Binder Design Against a YlxR Family Protein

The starting design is a 64-residue helical minibinder that sets its second and third helices against a YlxR family protein from Bacillota. All structures and outcomes here are computed, with each change's effect inferred from prediction rather than measured.

Target: MRPKHVPVRTCIGCQMRRPKREMIRIVRTPKGEVMVDPTGKRSGRGTYICPVLECLETAFKKNRLGGALDCSIGEEDMKRLRTELEERIHELTIKGPTGGRG

Starting binder: SSPPAREFEDLKREVENLTKDEIDRYQRRMEELTPLLEKGYPDLMDEFDDLYMFFDEKAERLLQ

The predicted pose of the binder on its target:
Amino acid sequence: MRPKHVPVRTCIGCQMRRPKREMIRIVRTPKGEVMVDPTGKRSGRGTYICPVLECLETAFKKNRLGGALDCSIGEEDMKRLRTELEERIHELTIKGPTGGRG
Amino acid sequence: SSPPAREFEDLKREVENLTKDEIDRYQRRMEELTPLLEKGYPDLMDEFDDLYMFFDEKAERLLQ
Repeated sequence: MRPKHVPVRTCIGCQMRRPKREMIRIVRTPKGEVMVDPTGKRSGRGTYICPVLECLETAFKKNRLGGALDCSIGEEDMKRLRTELEERIHELTIKGPTGGRG
Repeated sequence: SSPPAREFEDLKREVENLTKDEIDRYQRRMEELTPLLEKGYPDLMDEFDDLYMFFDEKAERLLQ
């Protein structure tokens, strides 16, 4: 049986390659807006972060988001994005597909 | 257009009439193209994922 391809991307925090479905997508839309894309269906250039605080902290500390999206991101937008990503990570941790189901 | 973008366009055109004998070569071309698109043409990556899924389905049918 032929194995199916699973799309993988590099997390801009930890630099590990993982299935893109397991990560949070951030997108720069054609209009130039940068936002968290929960469904993965928004048009535009995307980048990915693992849903863990360590990867968020590293990506922001190293200022990798702008480079990955090929744009300058203002301080207000960075603050908003950090808050949204922290909330998304918290949601995934509490609801967690990983819960106690080992 | 550039060589990676041109290769992607070629792969899109060629998948329609893909034959069983071409499956391995087509897959190698997709694998070689992946890092080039990720580096230079990241905007194409989601469409590339869609093409790869279509190729996987077609290859599965051809190999039955």

On binder helix 2, Q27 hydrogen-bonds to target R2 and E38 forms a salt bridge with target R17. On helix 3, P42 and D43 rest against target R45, while M45 lies against target R9 and shares a backbone hydrogen bond with it. D46 and D49 pair with the target's R9 and K20, D46 also reaching its R25 and D49 its P7. Y52 leans on target H5, whose backbone hydrogen-bonds to D56.

1. Do E38→N and D43→A hurt or help predicted binding? They hurt. The model cannot place the variant with confidence. Acids that met target R17 and R45 both become neutral, which plausibly weakens attraction to these arginines.

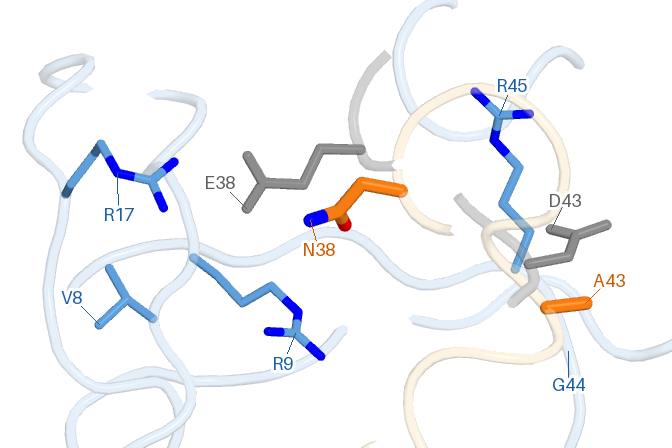
E38→N and D43→A with target R9, R17 and R45, showing old side chains in gray, new ones in orange and target residues in blue. These views use one predicted model apiece and draw its polar contacts as dashes; only those that persist from model to model count as bonds in the text.

2. Would E38→F with D49→E be a predicted upgrade? No, a downgrade, with no reliable pose. Phenylalanine cannot form a salt bridge with target R17, and the longer acid at 49 may fit poorly between target R9 and K20.

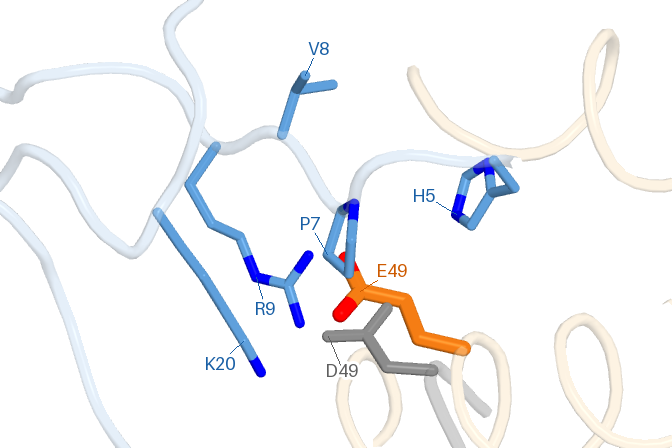
D49→E laid onto the earlier design's pose, with target P7, R9 and K20.

3. With Q27→K and E31→R, is modelled binding stronger or weaker? Neither; about equal. Position 27 trades its hydrogen bond to target R2 for a faint touch, and position 31 loses its marginal contact with target H5. Neither contact seems essential here, and the starting design stays.

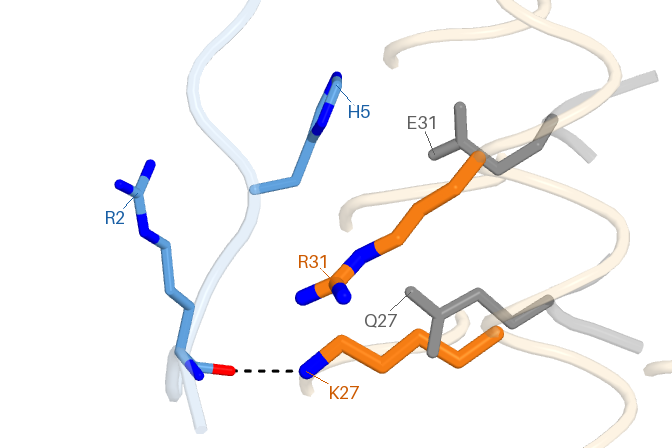
Q27→K and E31→R with target R2 and H5.

4. Are P42→Q and M45→D predicted to enhance affinity, reduce it or leave it alone? They reduce it, and the pose becomes uncertain. The proline that lay against target R45 and the methionine along target R9 both turn polar, so lost nonpolar contact may be responsible.

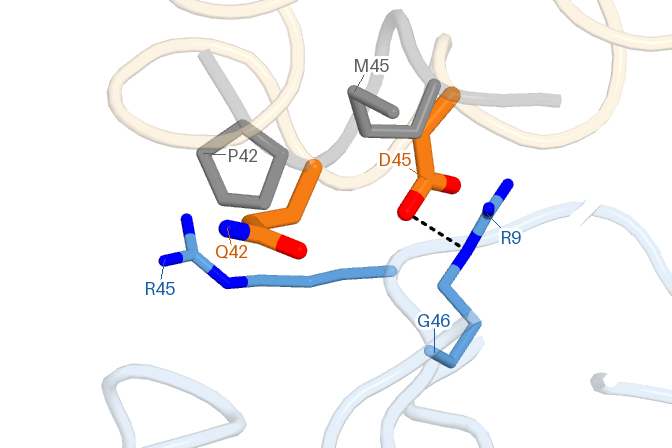
P42→Q and M45→D with target R9 and R45.

5. Is predicted binding helped or hurt by D56→E and L63→D? It is hurt, and no dependable pose emerges. Lengthening D56 could spoil its hydrogen bond to the backbone of target H5, though replacing L63, which grazed target R2, may also matter.

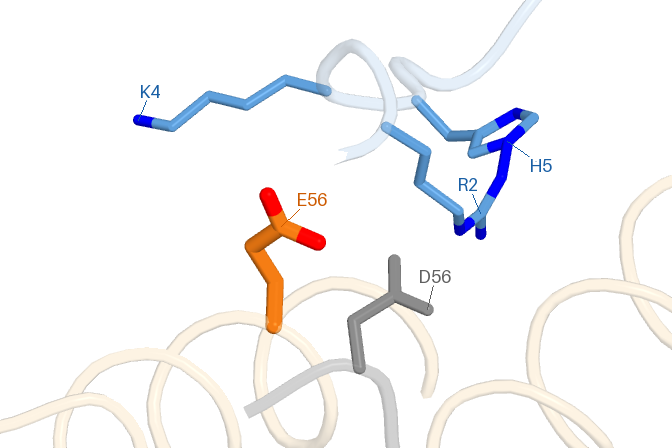
D56→E with target R2, K4 and H5.

6. Suppose E31→L and A59→R are swapped in: is that an upgrade? No, the prediction is a downgrade, without a trustworthy pose. The old residues only brushed target H5 and R2, respectively, so lost contacts explain little. Added positive charge near R2 is one possible cause.

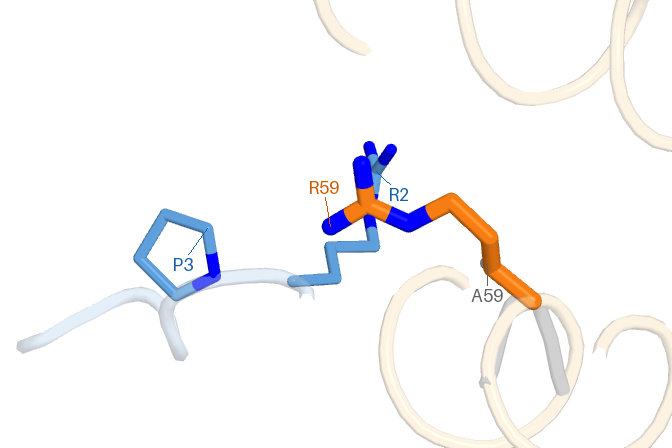
A59→R laid onto the earlier design's pose, with target R2 and P3.

7. Do Q27→D and Y52→F make computed binding stronger or weaker? Stronger. D27 lies against target R2 and replaces the hydrogen bond with a salt bridge, a natural match for arginine. F52 keeps the ring contact with target H5, and binder D56 now also touches target K4. Both changes are carried forward in the best design so far.

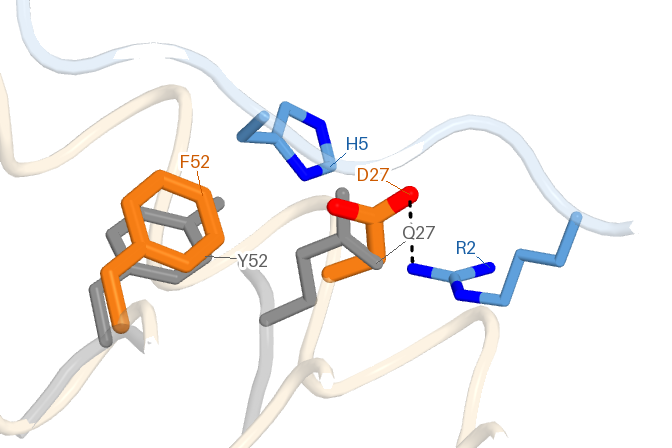
Q27→D and Y52→F with target R2 and H5.

8. Is F54→R affinity-enhancing, affinity-reducing or neutral in the model? Affinity-enhancing, and it is kept. Neither side chain at this helix 3 position touches the target consistently, so the contacts do not explain the gain.

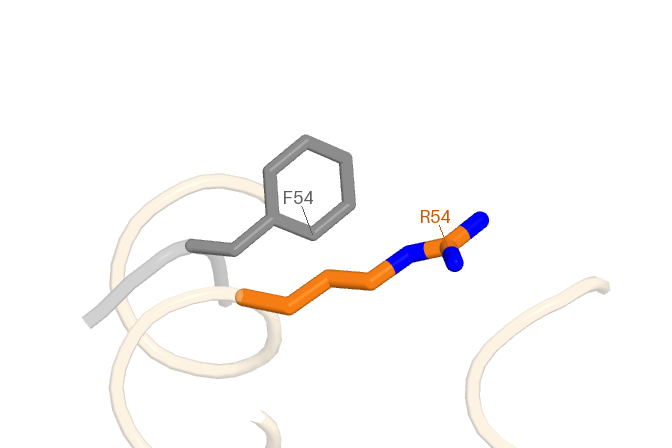
F54→R, with no target residue close enough to be drawn.

9. Does F52→Y hurt or help predicted binding? It hurts, so F52 stays. Both rings rest on target H5, and the contacts do not reveal why the hydroxyl is unfavorable. This reversal does show that phenylalanine matters in its own right.

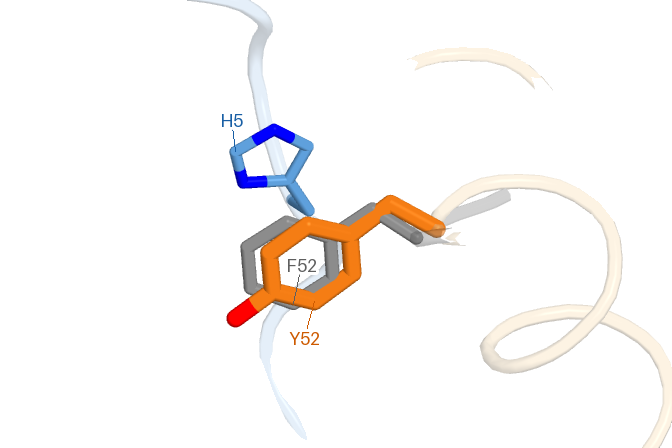
F52→Y with target H5.

10. Would P35→V with D49→E upgrade modelled binding? No, it is a large downgrade, and the pose is unresolved. In the best design so far, P35 sits against target R17, while D49 bridges target R9 and K20. Both variants carrying E49 fare worse, hinting that length matters as well as charge, though each has a second change.

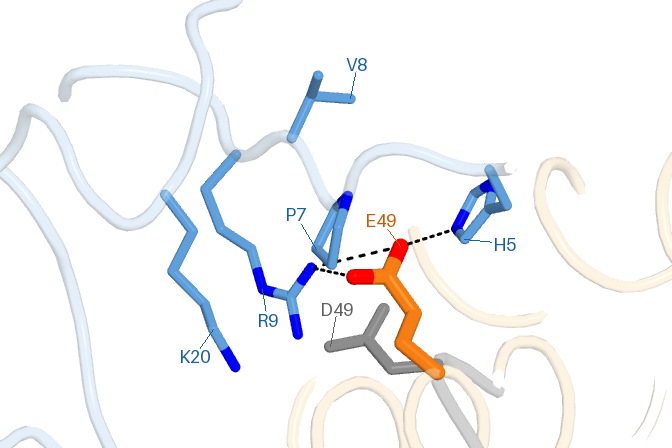
D49→E with target P7, R9 and K20.

11. Is binding expected to be stronger or weaker with D49→V and E60→I? Much weaker, with no confident placement. D49 paired with target R9 and K20, and E60 with target K4. Hydrophobic replacements cannot make these salt bridges, which likely accounts for the drop.

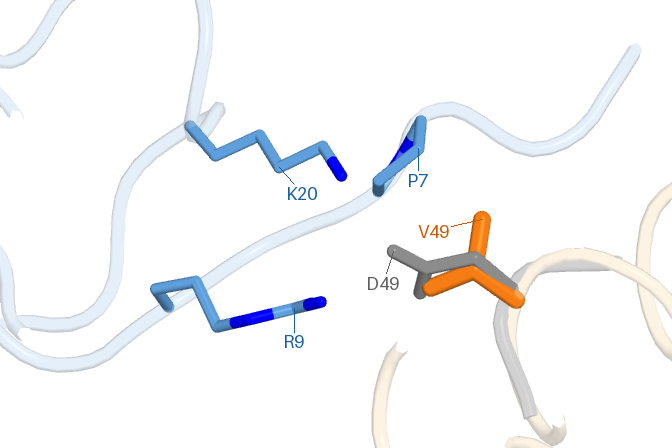
D49→V laid onto the earlier design's pose, with target P7, R9 and K20.

12. How do M45→L and L63→F classify for predicted affinity: enhancing, reducing or neutral? Strongly reducing, and the model settles on no clear pose. M45 lay along target R9, and L63 by now rested on target R2. Both positions remain hydrophobic, so shape may be the problem.

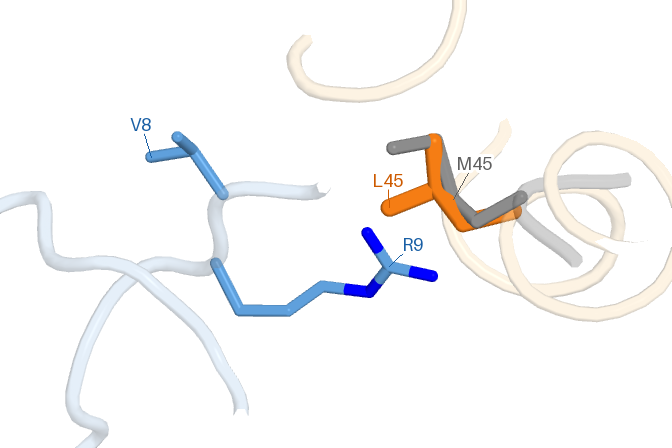
M45→L with target V8 and R9.

13. Do D27→E and E38→T help or hurt computed binding? They hurt badly. E27 keeps the salt bridge to target R2 but fits less closely, and binder D49 gains contact with target K20. E38 had come to lie against target R9 and T10, hydrogen-bonding to T10's side chain and backbone. The shorter threonine holds none of these contacts, making it the likelier cause.

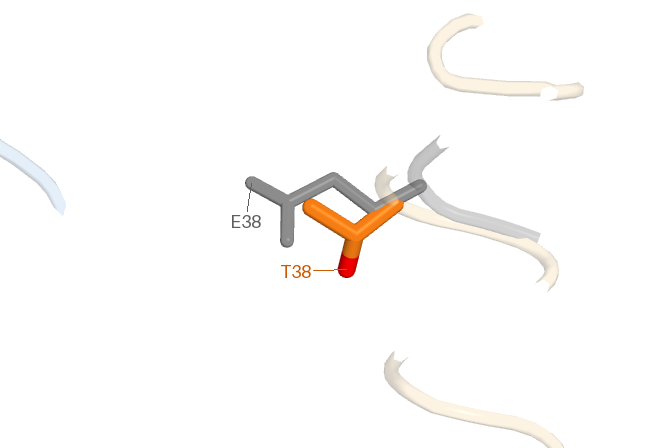
E38→T with the old binder laid onto the new pose and no target residue close enough to be drawn.

14. Would swapping in M45→V and F55→I be a predicted upgrade? No, a steep downgrade, with the pose in doubt. F55 only skimmed target R2, whereas M45 lay against target R9. Like aspartate and leucine, valine may lack methionine's flexible reach, although none was tested alone.

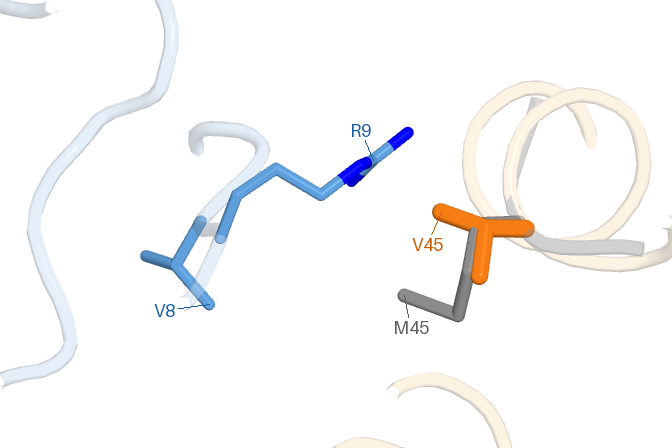
M45→V laid onto the earlier design's pose, with target V8 and R9.

15. Does E31→K leave modelled binding stronger or weaker? Much weaker. Position 31 gives up only a glancing contact with target H5, but binder E38 loses its contact with target R9 and both hydrogen bonds to target T10. Binder D43 gains contact with target R45. The cost seems indirect, perhaps from a shifted pose.

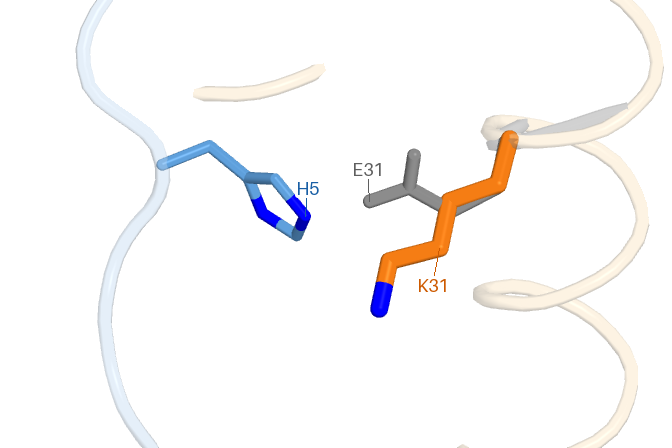
E31→K with target H5, the old binder laid onto the new pose.

16. Are E31→K and T34→S together predicted to enhance affinity, reduce it or leave it alone? They enhance it greatly, and both are kept. K31 again has no lasting target contact. Where T34 grazed target V8, the smaller serine hydrogen-bonds to target R17, possibly steadying helix 2. Comparison with trial 15 credits serine for the turnaround, but whether it needs K31 is untested.

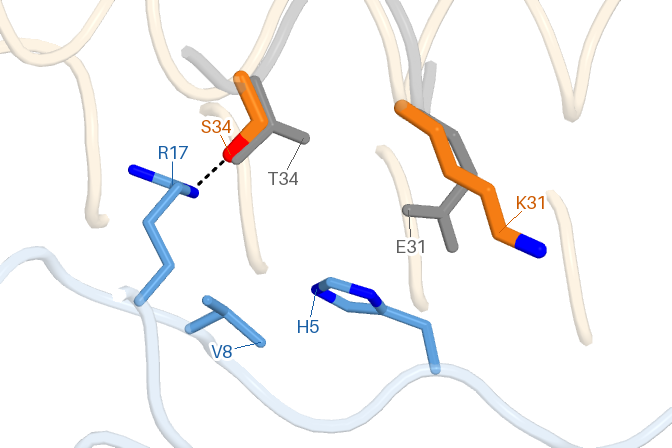
T34→S and E31→K with target H5, V8 and R17.

The best design overall comes from trial 16 and carries Q27→D, E31→K, T34→S, Y52→F and F54→R. It has a confidently modelled interface and is predicted to bind far better than the start.

Final binder: SSPPAREFEDLKREVENLTKDEIDRYDRRMKELSPLLEKGYPDLMDEFDDLFMRFDEKAERLLQ

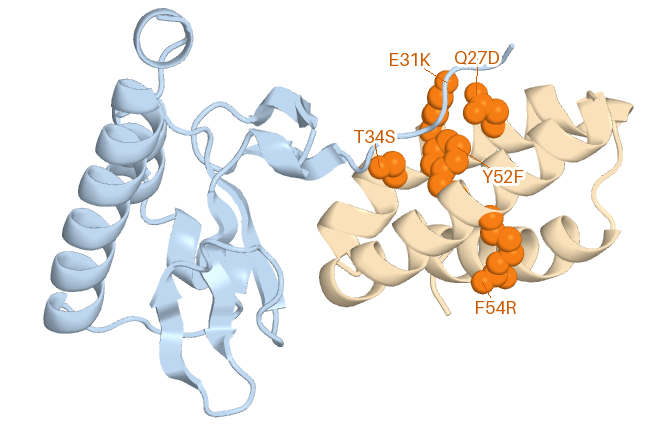
The whole final complex, with the target pale blue, the binder pale orange and side chains that differ from the start as orange spheres.

The predictions favor a binder that meets this target's basic side chains with well-placed acids. D24 and D27 pair with target R2, E60 with target K4, D43 with target R45, and both D46 and D49 with target R9 and K20. E38 bridges to target R17 while hydrogen-bonding to target T10. Small polar side chains add further hydrogen bonds, S34 to target R17 and D56 to the backbone of target H5.

Nonpolar contacts complete the favored surface: I23 and L63 on target R2, P35 on target R17, P42 on target R45, methionine at 45 along target R9, and phenylalanine rather than tyrosine at 52 against target H5. Arginine at 54 is favored for reasons the contacts leave unclear.

The predictions argue against replacing E38, M45 or D49, even conservatively, and against lengthening D56, though this evidence comes from paired changes. They also disfavor lysine at 31 without serine at 34.